A lone arginine, the only basic residue on a largely hydrophobic helical surface, marked the site on anther-specific protein MZm3-3 of Zea mays against which an antibody Fv was designed. Every structure and outcome described here was predicted, and none came from measurement.

Target sequence: QQTCAGQLRGLAPCLRYSVPPLPGQVPPAPGPECCSALGAVSRDCACGTFSIINSLPAKCALPPVSCQ

Starting Fv: VH: EVQLLESGGGLVQPGGSLRLSCAASGFTFSTYDMSWVRQAPGKGLEWVSSIISILNIAYYADSVKGRFTISRDNSKNTLYLQMNSLRAEDTAVYYCARAEVDDGTDADAMDVWGQGTTVTVSS VL: QAVLTQPASLSASPGASASLTCTLRSGINVGGKNIYWYQQKPGSPPQYLLRYYSDSNKQQGSGVPSRFSGSKDASANAGILLISGLQSEDEADYYCMIEGLTDYVFGGGTKLTVL

Folding the sequences together gives this model.
């Protein structure tokens, strides 16, 4: 994808993992489709900084994004 | 019929603030990316800001970063532009535009435009 | 250096063709870009005309007559809007646009006069 909007639309499989936990429930771990999509987002596009990029990459064993 | 209607423009002094609204109808507002594009008197088109439908991520032109904030309220089918620290060069007609969301392509044509609302920043 | 350059004006006769150019700055290859075209008549908002990437990857805007078409001139590094069979109603300003990584960039616009 040559635009950030295109890359970030690819994160649709991740949306279900960003729901706040309910009492007595834990959000499921991200599936492989979500983790693959997170790994495809470029550093420049991830540096719009939103919680799904910061929290889910660690759950997918991806390196944290360092923004300038 | 797909319609976009801007409001909230007016005359404001430099350093002042305005909030623009864009009321949408005739389509499922929450699934579309939305943009603000402005046109200074006698000048061409200038993109200002966009908000994508997924995750509500916002992007801004360098000329407005830190001063303008785009937002949307999907329950009201309304797009907003909060404009702070206004300058004379912000004087323009402001259009809201709908961008078609297209899975698997990079194409984001601004396929529907509103009639615009005029912002004048002068002493 | 402007990202997109369009001539300020162009004149053509009714029934003739007009070829409007949108030249990309050195360092941006036209072959890798969607080129969008918009028409604006005085006192009105812009209207989407079409997008051109390649002959197999293009889009005509809703209700836009087929006499409007897009192409590219790789040697000039330019997108082209061709308007054939010019009518008086085609007199308008025409803007090209491309998408960058996080932005949209418009050309300065061409005023087409139909004489």
């Amino acid at each position: 994808q040559q635009t950030c909007a295109g890359q970030l639309r690819g994160l649709a499989p991740c949306l279900r993992y960003s729901v706040p936990p309910l009492p007595g429930q834990v959000p499921p771990a991200p599936g492989p489709e979500c983790c693959s999509a997170l790994g495809a987002v470029s550093r420049d596009c991830a540096c719009g900084t939103f919680s799904i990029i910061n929290s889910l990459p660690a759950k997918c064993a991806l390196p944290p994004v360092s923004c300038q | 019929e797909v319609q976009l209607l801007e409001s909230g423009g007016g005359l404001v002094q430099p350093g002042g603030s305005l909030r623009l609204s864009c009321a949408a109808s005739g389509f499922t507002f929450s699934t579309y990316d939305m943009s603000w594009v402005r046109q200074a008197p006698g000048k061409g088109l200038e993109w200002v800001s966009s908000i994508i439908s997924i995750l509500n991520i916002a992007y801004y032109a360098d000329s407005v970063k830190g001063r303008f904030t785009i937002s949307r309220d999907n329950s009201k089918n309304t797009l907003y532009l909060q404009m702070n620290s206004l300058r004379a060069e912000d004087t323009a007609v402001y259009y809201c535009a709908r961008a078609e969301v297209d899975d698997g392509t990079d194409a984001d044509a601004m396929d529907v435009w509103g009639q615009g609302t005029t912002v004048t920043v002068s002493s | 250096q402007a990202v997109l350059t369009q001539p300020a004006s162009l004149s053509a006769s009714p029934g003739a063709s007009a070829s409007l150019t949108c030249t990309l700055r050195s360092g941006i290859n036209v072959g890798g870009k969607n080129i969008y075209w918009y028409q604006q008549k005085p006192g009105s908002p812009p209207q989407y005309l079409l997008r051109y990437y390649s002959d197999s990857n293009k889009q005509q805007g809703s209700g836009v007559p087929s006499r409007f078409s897009g192409s590219k001139d790789a040697s000039a590094n330019a997108g082209i809007l061709l308007i054939s069979g010019l009518q008086s109603e085609d007199e308008a300003d025409y803007y090209c646009m491309i998408e960058g990584l996080t932005d949209y960039v418009f050309g300065g616009g061409t005023k087409l006069t139909v004489l």

Binder residues carry the prefix VH or VL and are numbered sequentially along each chain; unprefixed residues belong to the target. Each variant was made from the best design so far, the incumbent, and compared with it.

## Variant 1

Relative to the starting design, VH S53Y and VH A99D made the predicted interaction neither stronger nor weaker. They added an aromatic ring to CDR-H2 and a negative charge to CDR-H3. Neither design could be placed reliably on the target, and the mutations were not kept.

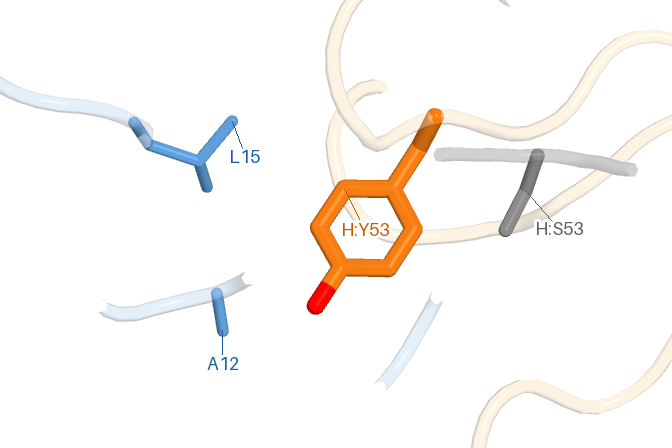
VH S53Y with target A12 and L15, showing the old side chain in gray, the new one in orange and target residues in blue. These views use one predicted model apiece and draw its polar contacts as dashes; the text follows the consensus of the predictions, so the two can differ.

## Variant 2

For VH D33Q with VH I54D, the computed result was weaker binding. CDR-H1 lost a charge, while CDR-H2 gained one in place of a hydrophobic side chain. Without a dependable binding geometry, the loss could not be traced to either.

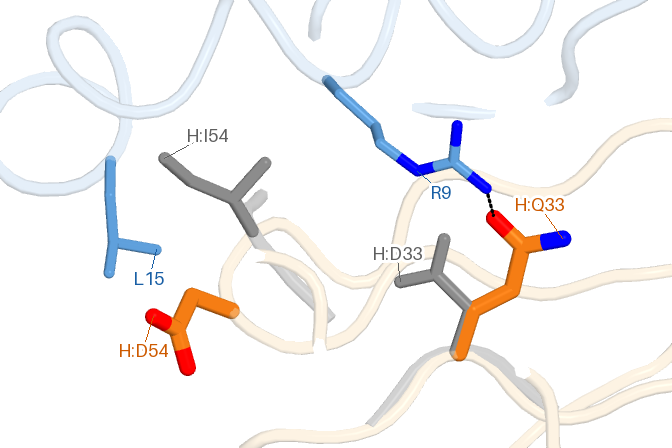
VH I54D and VH D33Q with target R9 and L15, the old binder overlaid on the new pose.

## Variant 3

Once VH I52V, VL E99S and VL L101T were introduced, the modelled interaction weakened. All three shortened side chains, in CDR-H2 or CDR-L3, but the placement of the Fv was too uncertain to show which mattered.

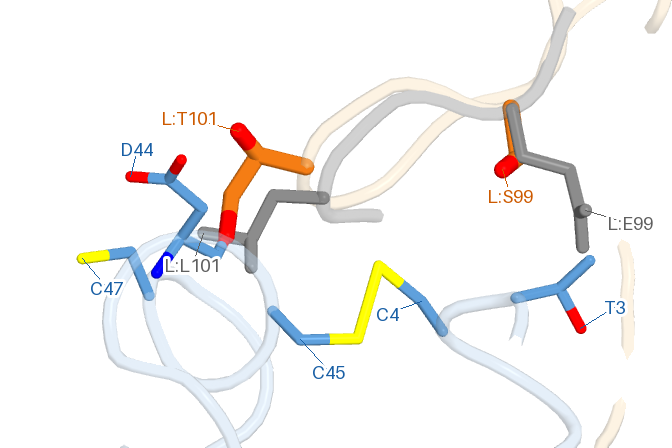
VL L101T and VL E99S with target T3, C4, D44 and C45, the old binder overlaid on the new pose.

## Variant 4

Compared with the incumbent, VH I54W, VH D108A and VL K33N probably weakened the predicted interaction. A bulky indole entered CDR-H2, and CDR-H3 and CDR-L1 each lost a charge. No trustworthy contacts were available to explain the result.

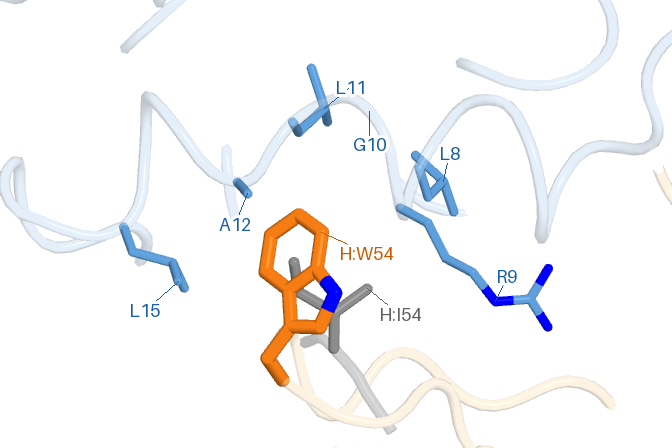
VH I54W with target L8, R9, L11, A12 and L15.

## Variant 5

For VH I52V with VL G100H, computed binding was essentially unaltered, and the geometry stayed unresolved. The apparent tolerance of valine at VH 52 suggested that the CDR-L3 mutations had been the costlier part of variant 3.

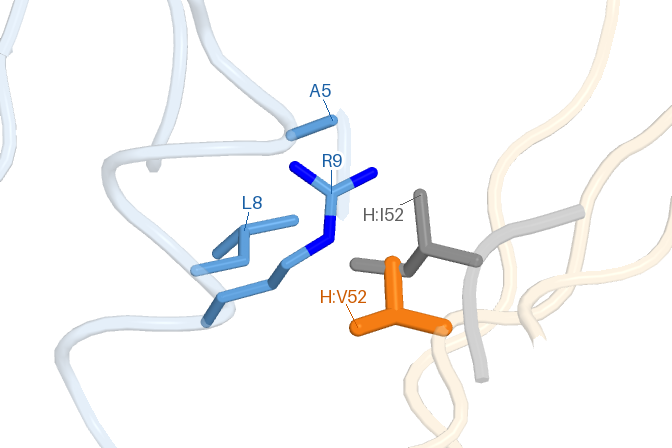
VH I52V with target A5, L8 and R9.

## Variant 6

With VH I54F and VH D106N in place, the predicted interaction weakened. No contacts could be assigned. As in variant 4, an aromatic ring at VH 54 accompanied the removal of a CDR-H3 aspartate, so either could have been responsible.

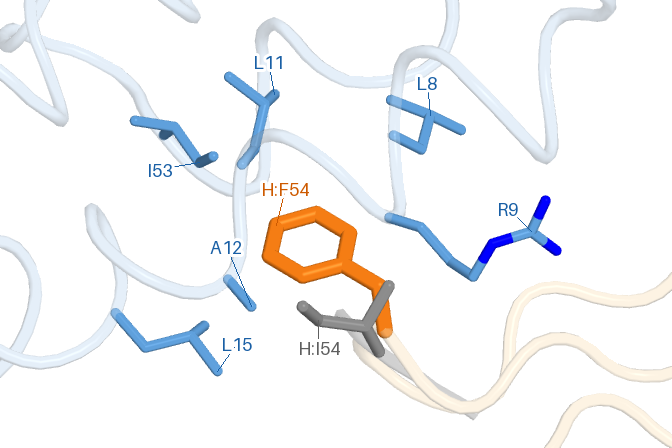
VH I54F with target L8, L11, A12, L15 and I53.

## Variant 7

Relative to the incumbent, VH I57L and VH D106F made the modelled interaction weaker. The first only moved a branch point in CDR-H2, whereas the second exchanged a CDR-H3 carboxylate for a phenyl ring. The complex was too poorly defined to supply a cause.

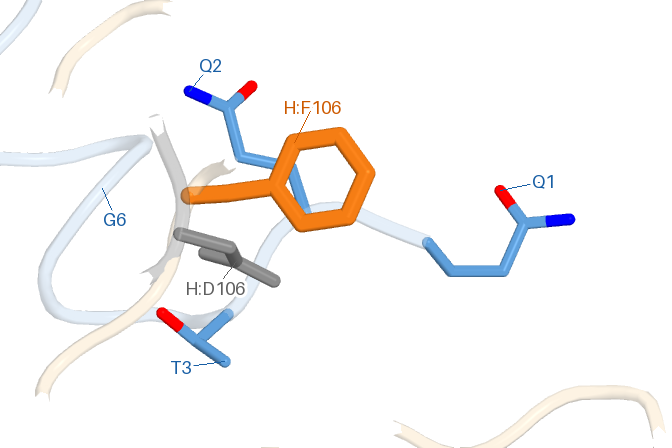
VH D106F with target Q1, Q2, T3 and G6.

## Variant 8

The computation for VH I54L with VH I57M gave about the same binding. Unlike the incumbent, however, this variant adopted a credible pose. VH L54 lay against target L8, R9, L11, A12 and L15, and VH M57 reached L8, G48, T49 and I52. Aliphatic CDR-H2 side chains thus appeared compatible with these helices, although the starting design remained the incumbent.

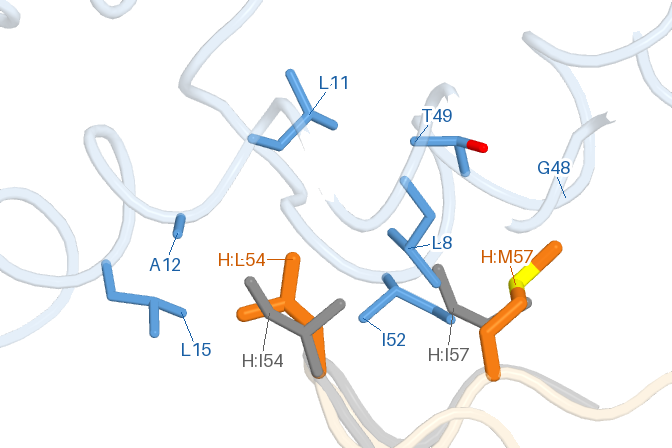
VH I54L and VH I57M with target L8, L11, L15, T49 and I52.

## Variant 9

Once VH I57L, VH D108Y and VL T102L were introduced, the predicted interaction persisted largely unaltered, with no settled pose. Leucine at VH 57 seemed tolerable here, which pointed tentatively to VH D106F as the liability in variant 7.

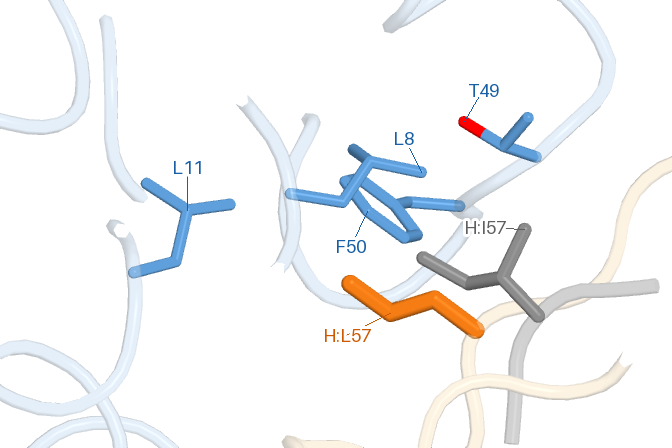
VH I57L with target L8, L11, T49 and F50.

## Variant 10

Against the incumbent, VH L55F and VH I57V made the predicted interaction stronger. A defined interface replaced the uncertain one: VH F55 rested on target L11, L15 and I53, and VH V57 on L8 and I52. Both CDR-H2 residues thereby bridged hydrophobic side chains from two helical segments. The broad ring plausibly covered this patch better than leucine, although its effect was not separated from that of the smaller valine. This variant became the incumbent.

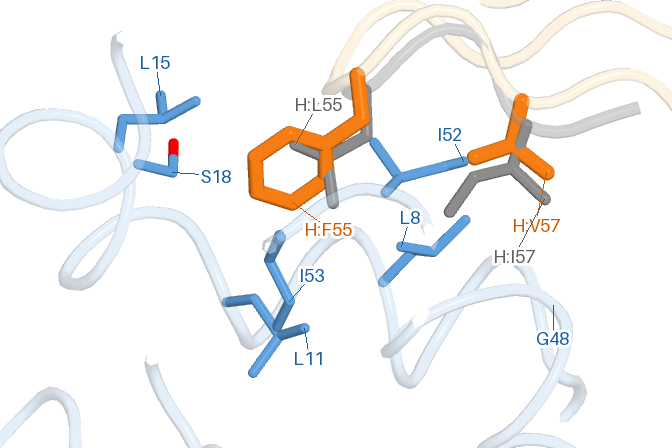
VH L55F and VH I57V with target L8, L11, L15, I52 and I53.

## Variant 11

For VH I54M, VL G100T and VL L101M, computed binding was about unchanged. VH M54 kept the isoleucine's contacts with target L8, A12 and L15 and added R9, while VL 100 still only grazed T3. Like the leucine before it, VL M101 lay against T3, C4, D44 and C45, with a main-chain hydrogen bond to C4. Elsewhere, VH D106 gained contact with Q1 and VL T102 left C4. Methionine appeared an adequate substitute at both positions, but the incumbent stayed.

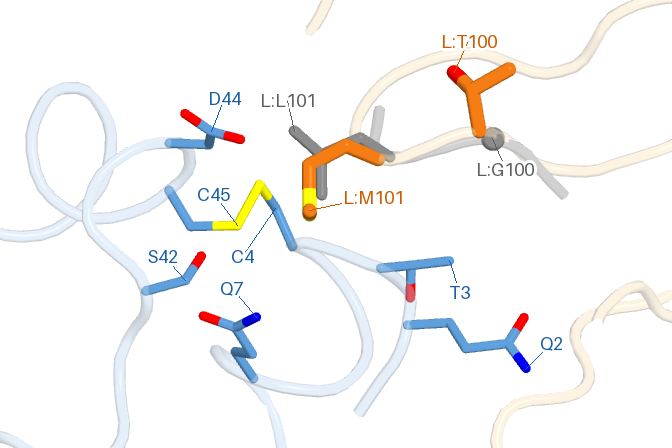
VL L101M and VL G100T with target T3, C4, D44 and C45.

## Variant 12

After VH I52L, VL G32S and VL Y53K were introduced, the modelled interaction strengthened. VH L52 met target A5 and L8, just as isoleucine had. VL 32, in CDR-L1, lost a marginal contact with Q1, and VL 53, in CDR-L2, had no persistent contact before or after. VH I54 also withdrew from A12, and VH V57 from I52. Leucine may have fitted the helix surface better, but the contacts did not explain the gain. All three mutations were carried forward.

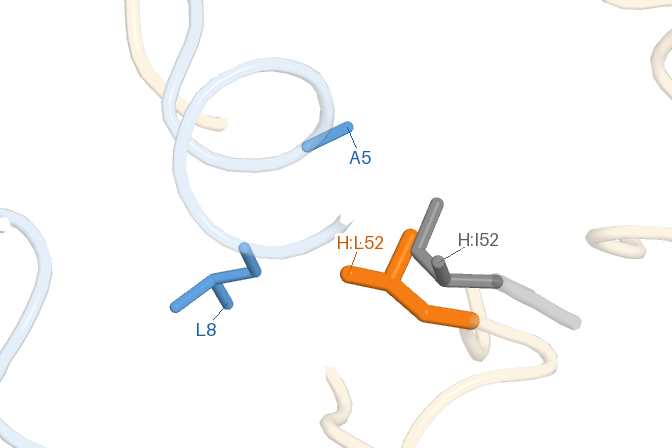
VH I52L with target A5 and L8.

## Variant 13

Relative to the incumbent, VH F55G and VL D103G made the predicted interaction far weaker, and the Fv no longer had a reliable pose. Glycine removed the ring that had covered target L11, L15 and I53, and may also have loosened the loop. Because VL D103 had made no lasting contact, loss of the phenylalanine was the likelier cause.

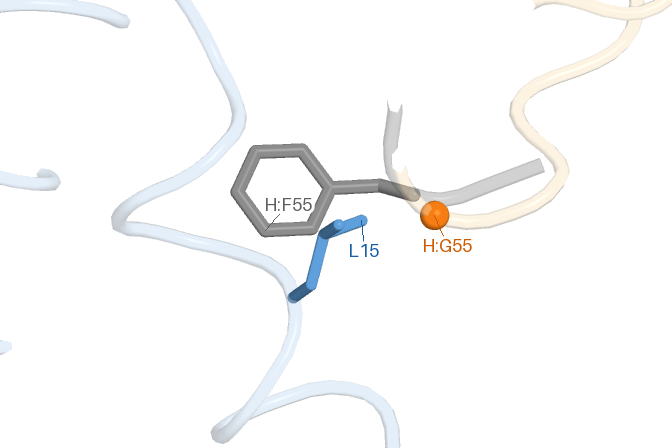
VH F55G with target L15, the old binder overlaid on the new pose.

## Variant 14

For VH N56V with VL L101V, the computed result was much weaker binding, with an unresolved geometry. VL L101 had packed against target T3, C4, D44 and C45 while its backbone bonded to that of C4. A shorter, β-branched valine may have been unable to do both. VH N56 had no stable target contact, but replacing it could have disturbed the loop beside VH F55.

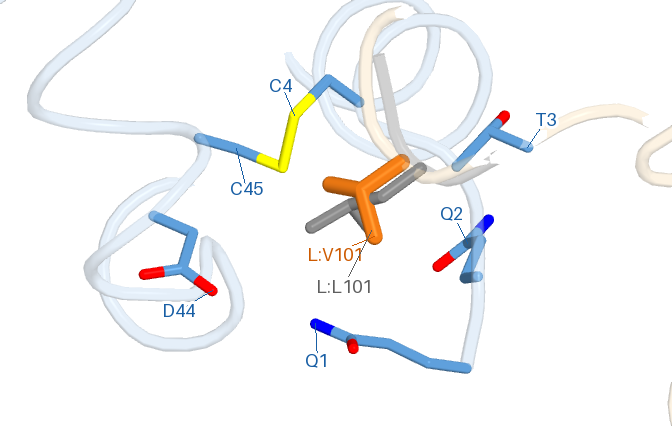
VL L101V with target T3, C4, D44 and C45.

## Variant 15

Once VH I54Y, VH F55M and VH D108Y were introduced, the predicted interaction weakened sharply and the pose became uncertain. In the incumbent, VH I54 had touched target L8, L11 and L15, VH F55 had covered L11, L15 and I53, and VH D108 had formed a salt bridge with R9. Tyrosine could not replace that charge, and the hydrophobic pair was reshaped at the same time, so the damage could not be apportioned.

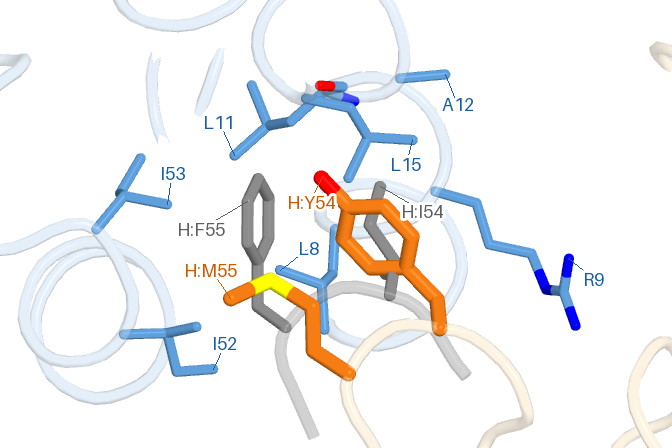
VH I54Y and VH F55M with target L8, L11, L15, I52 and I53.

## Variant 16

Compared with the incumbent, VH I54F and VH Y59V made the modelled interaction much weaker, leaving no dependable pose. VH I54 had sat on target L8, L11 and L15, whereas VH Y59 had only brushed C4 and L8. Taken with the earlier aromatic substitutions at VH 54, this suggested too little room for a ring against the helix, although a supporting role for VH Y59 remained possible.

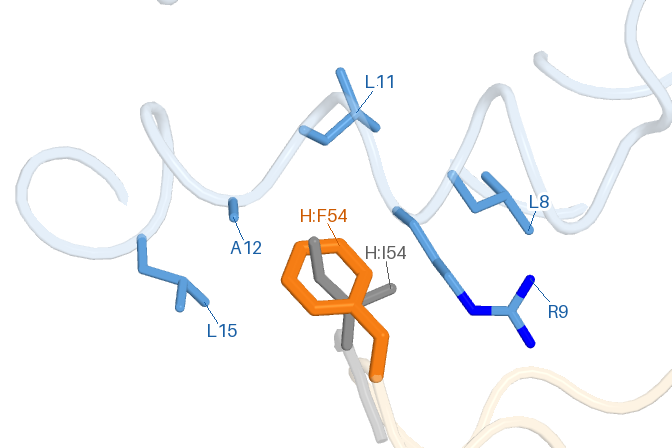
VH I54F with target L8, R9, L11, A12 and L15.

## Variant 17

The computation for VH A58P with VL Y104K gave tighter binding. VH P58 lightly touched target I52, where alanine had made no consistent contact, and VL 104 in CDR-L3 had none in either form. So small a difference hardly explained the gain, though proline may have stiffened CDR-H2 in a favorable shape. Both mutations passed into the new incumbent.

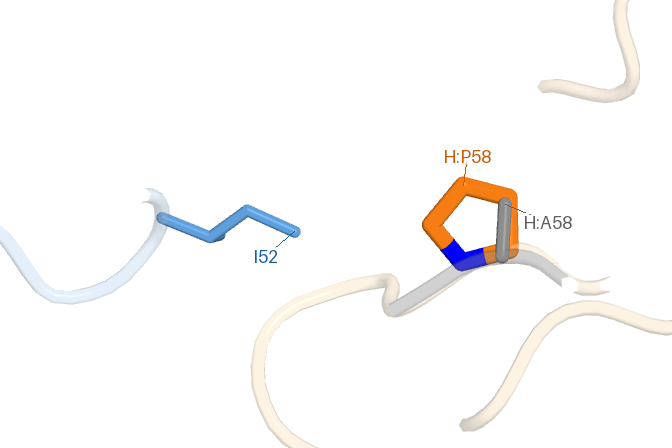
VH A58P with target I52.

## Variant 18

With the reversion VH P58A and the mutation VL L101N, the predicted interaction weakened. VL N101 kept the backbone hydrogen bond to target C4 but lost the leucine's packing against C4, D44 and C45, and VH 58 no longer reached I52. In CDR-H3, VH V101 left R9 and VH D106 lost its hydrogen bonds to T3. New contacts of VH F55 with T49 and I52, and of VH V57 with T49, did not compensate. A polar amide probably suited the nonpolar cysteines poorly, but removal of the proline may also have contributed.

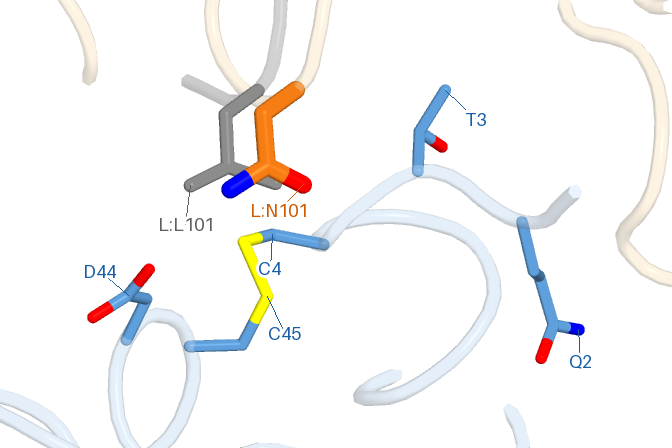
VL L101N with target T3, C4, D44 and C45.

## Variant 19

Relative to the incumbent, VH T105D and VL D103S made the predicted interaction neither stronger nor weaker. VH D105 lay against target R9, which threonine had not engaged, but showed no salt bridge. VL 103 stayed out of the interface. VH V57 gained contact with T49, while VH D106 lost its packing and hydrogen bonds with T3. Gains and losses may have cancelled, and the mutations were not kept.

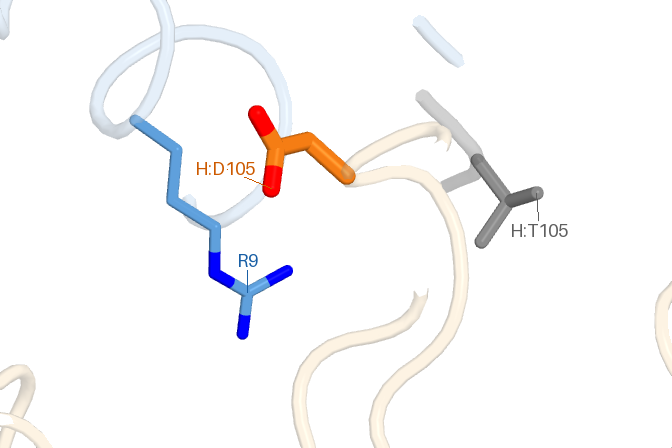
VH T105D with target R9, the old binder overlaid on the new pose.

## The final design

Variant 17 was the best design overall, with far better predicted binding than the start and an interface modelled with moderate confidence. It carried VH I52L, VH L55F, VH I57V and VH A58P, together with VL G32S, VL Y53K and VL Y104K.

Final Fv: VH: EVQLLESGGGLVQPGGSLRLSCAASGFTFSTYDMSWVRQAPGKGLEWVSSILSIFNVPYYADSVKGRFTISRDNSKNTLYLQMNSLRAEDTAVYYCARAEVDDGTDADAMDVWGQGTTVTVSS VL: QAVLTQPASLSASPGASASLTCTLRSGINVGSKNIYWYQQKPGSPPQYLLRYKSDSNKQQGSGVPSRFSGSKDASANAGILLISGLQSEDEADYYCMIEGLTDKVFGGGTKLTVL

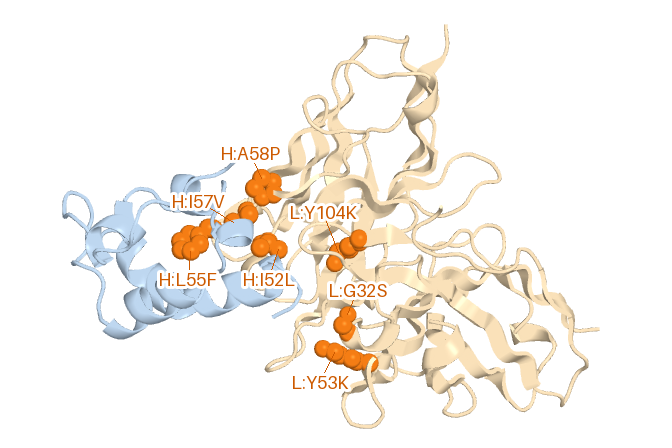
The final complex, with the target in pale blue, the binder in pale orange and side chains that differ from the start as orange spheres.

## What the predictions favored

The predictions favored a hydrophobic CDR-H2 shaped to the target's helices. VH F55 laid an aromatic ring over L11, L15 and I53, flanked by aliphatic residues: VH L52 on A5 and L8, VH I54 on L8 and L11, and VH V57 on L8 and I52. Proline at VH 58 possibly steadied this loop. A second anchor was VL 101, where leucine or methionine packed against C4, D44 and C45 and made a backbone hydrogen bond to C4, supported by VL E99 on T3 and VL T102 on C4.

Acidic side chains served the polar parts of the site. VH D33 and VH D108 formed salt bridges with R9, against which VH V101 also packed. VH D106 lay along the target's N-terminus, hydrogen-bonding to the backbone of Q2 and T3 and to the T3 side chain. Variants that replaced these aspartates mostly fared worse, although one carrying VH D108Y was neutral before a defined pose had been established.

Because every variant combined mutations, these preferences remained inferences. On that footing, the predictions argued against aromatic or acidic residues at VH 54, where leucine and methionine were tolerated, against removing the ring at VH 55, against short β-branched or polar residues at VL 101, and against giving up the negative charges that met target R9.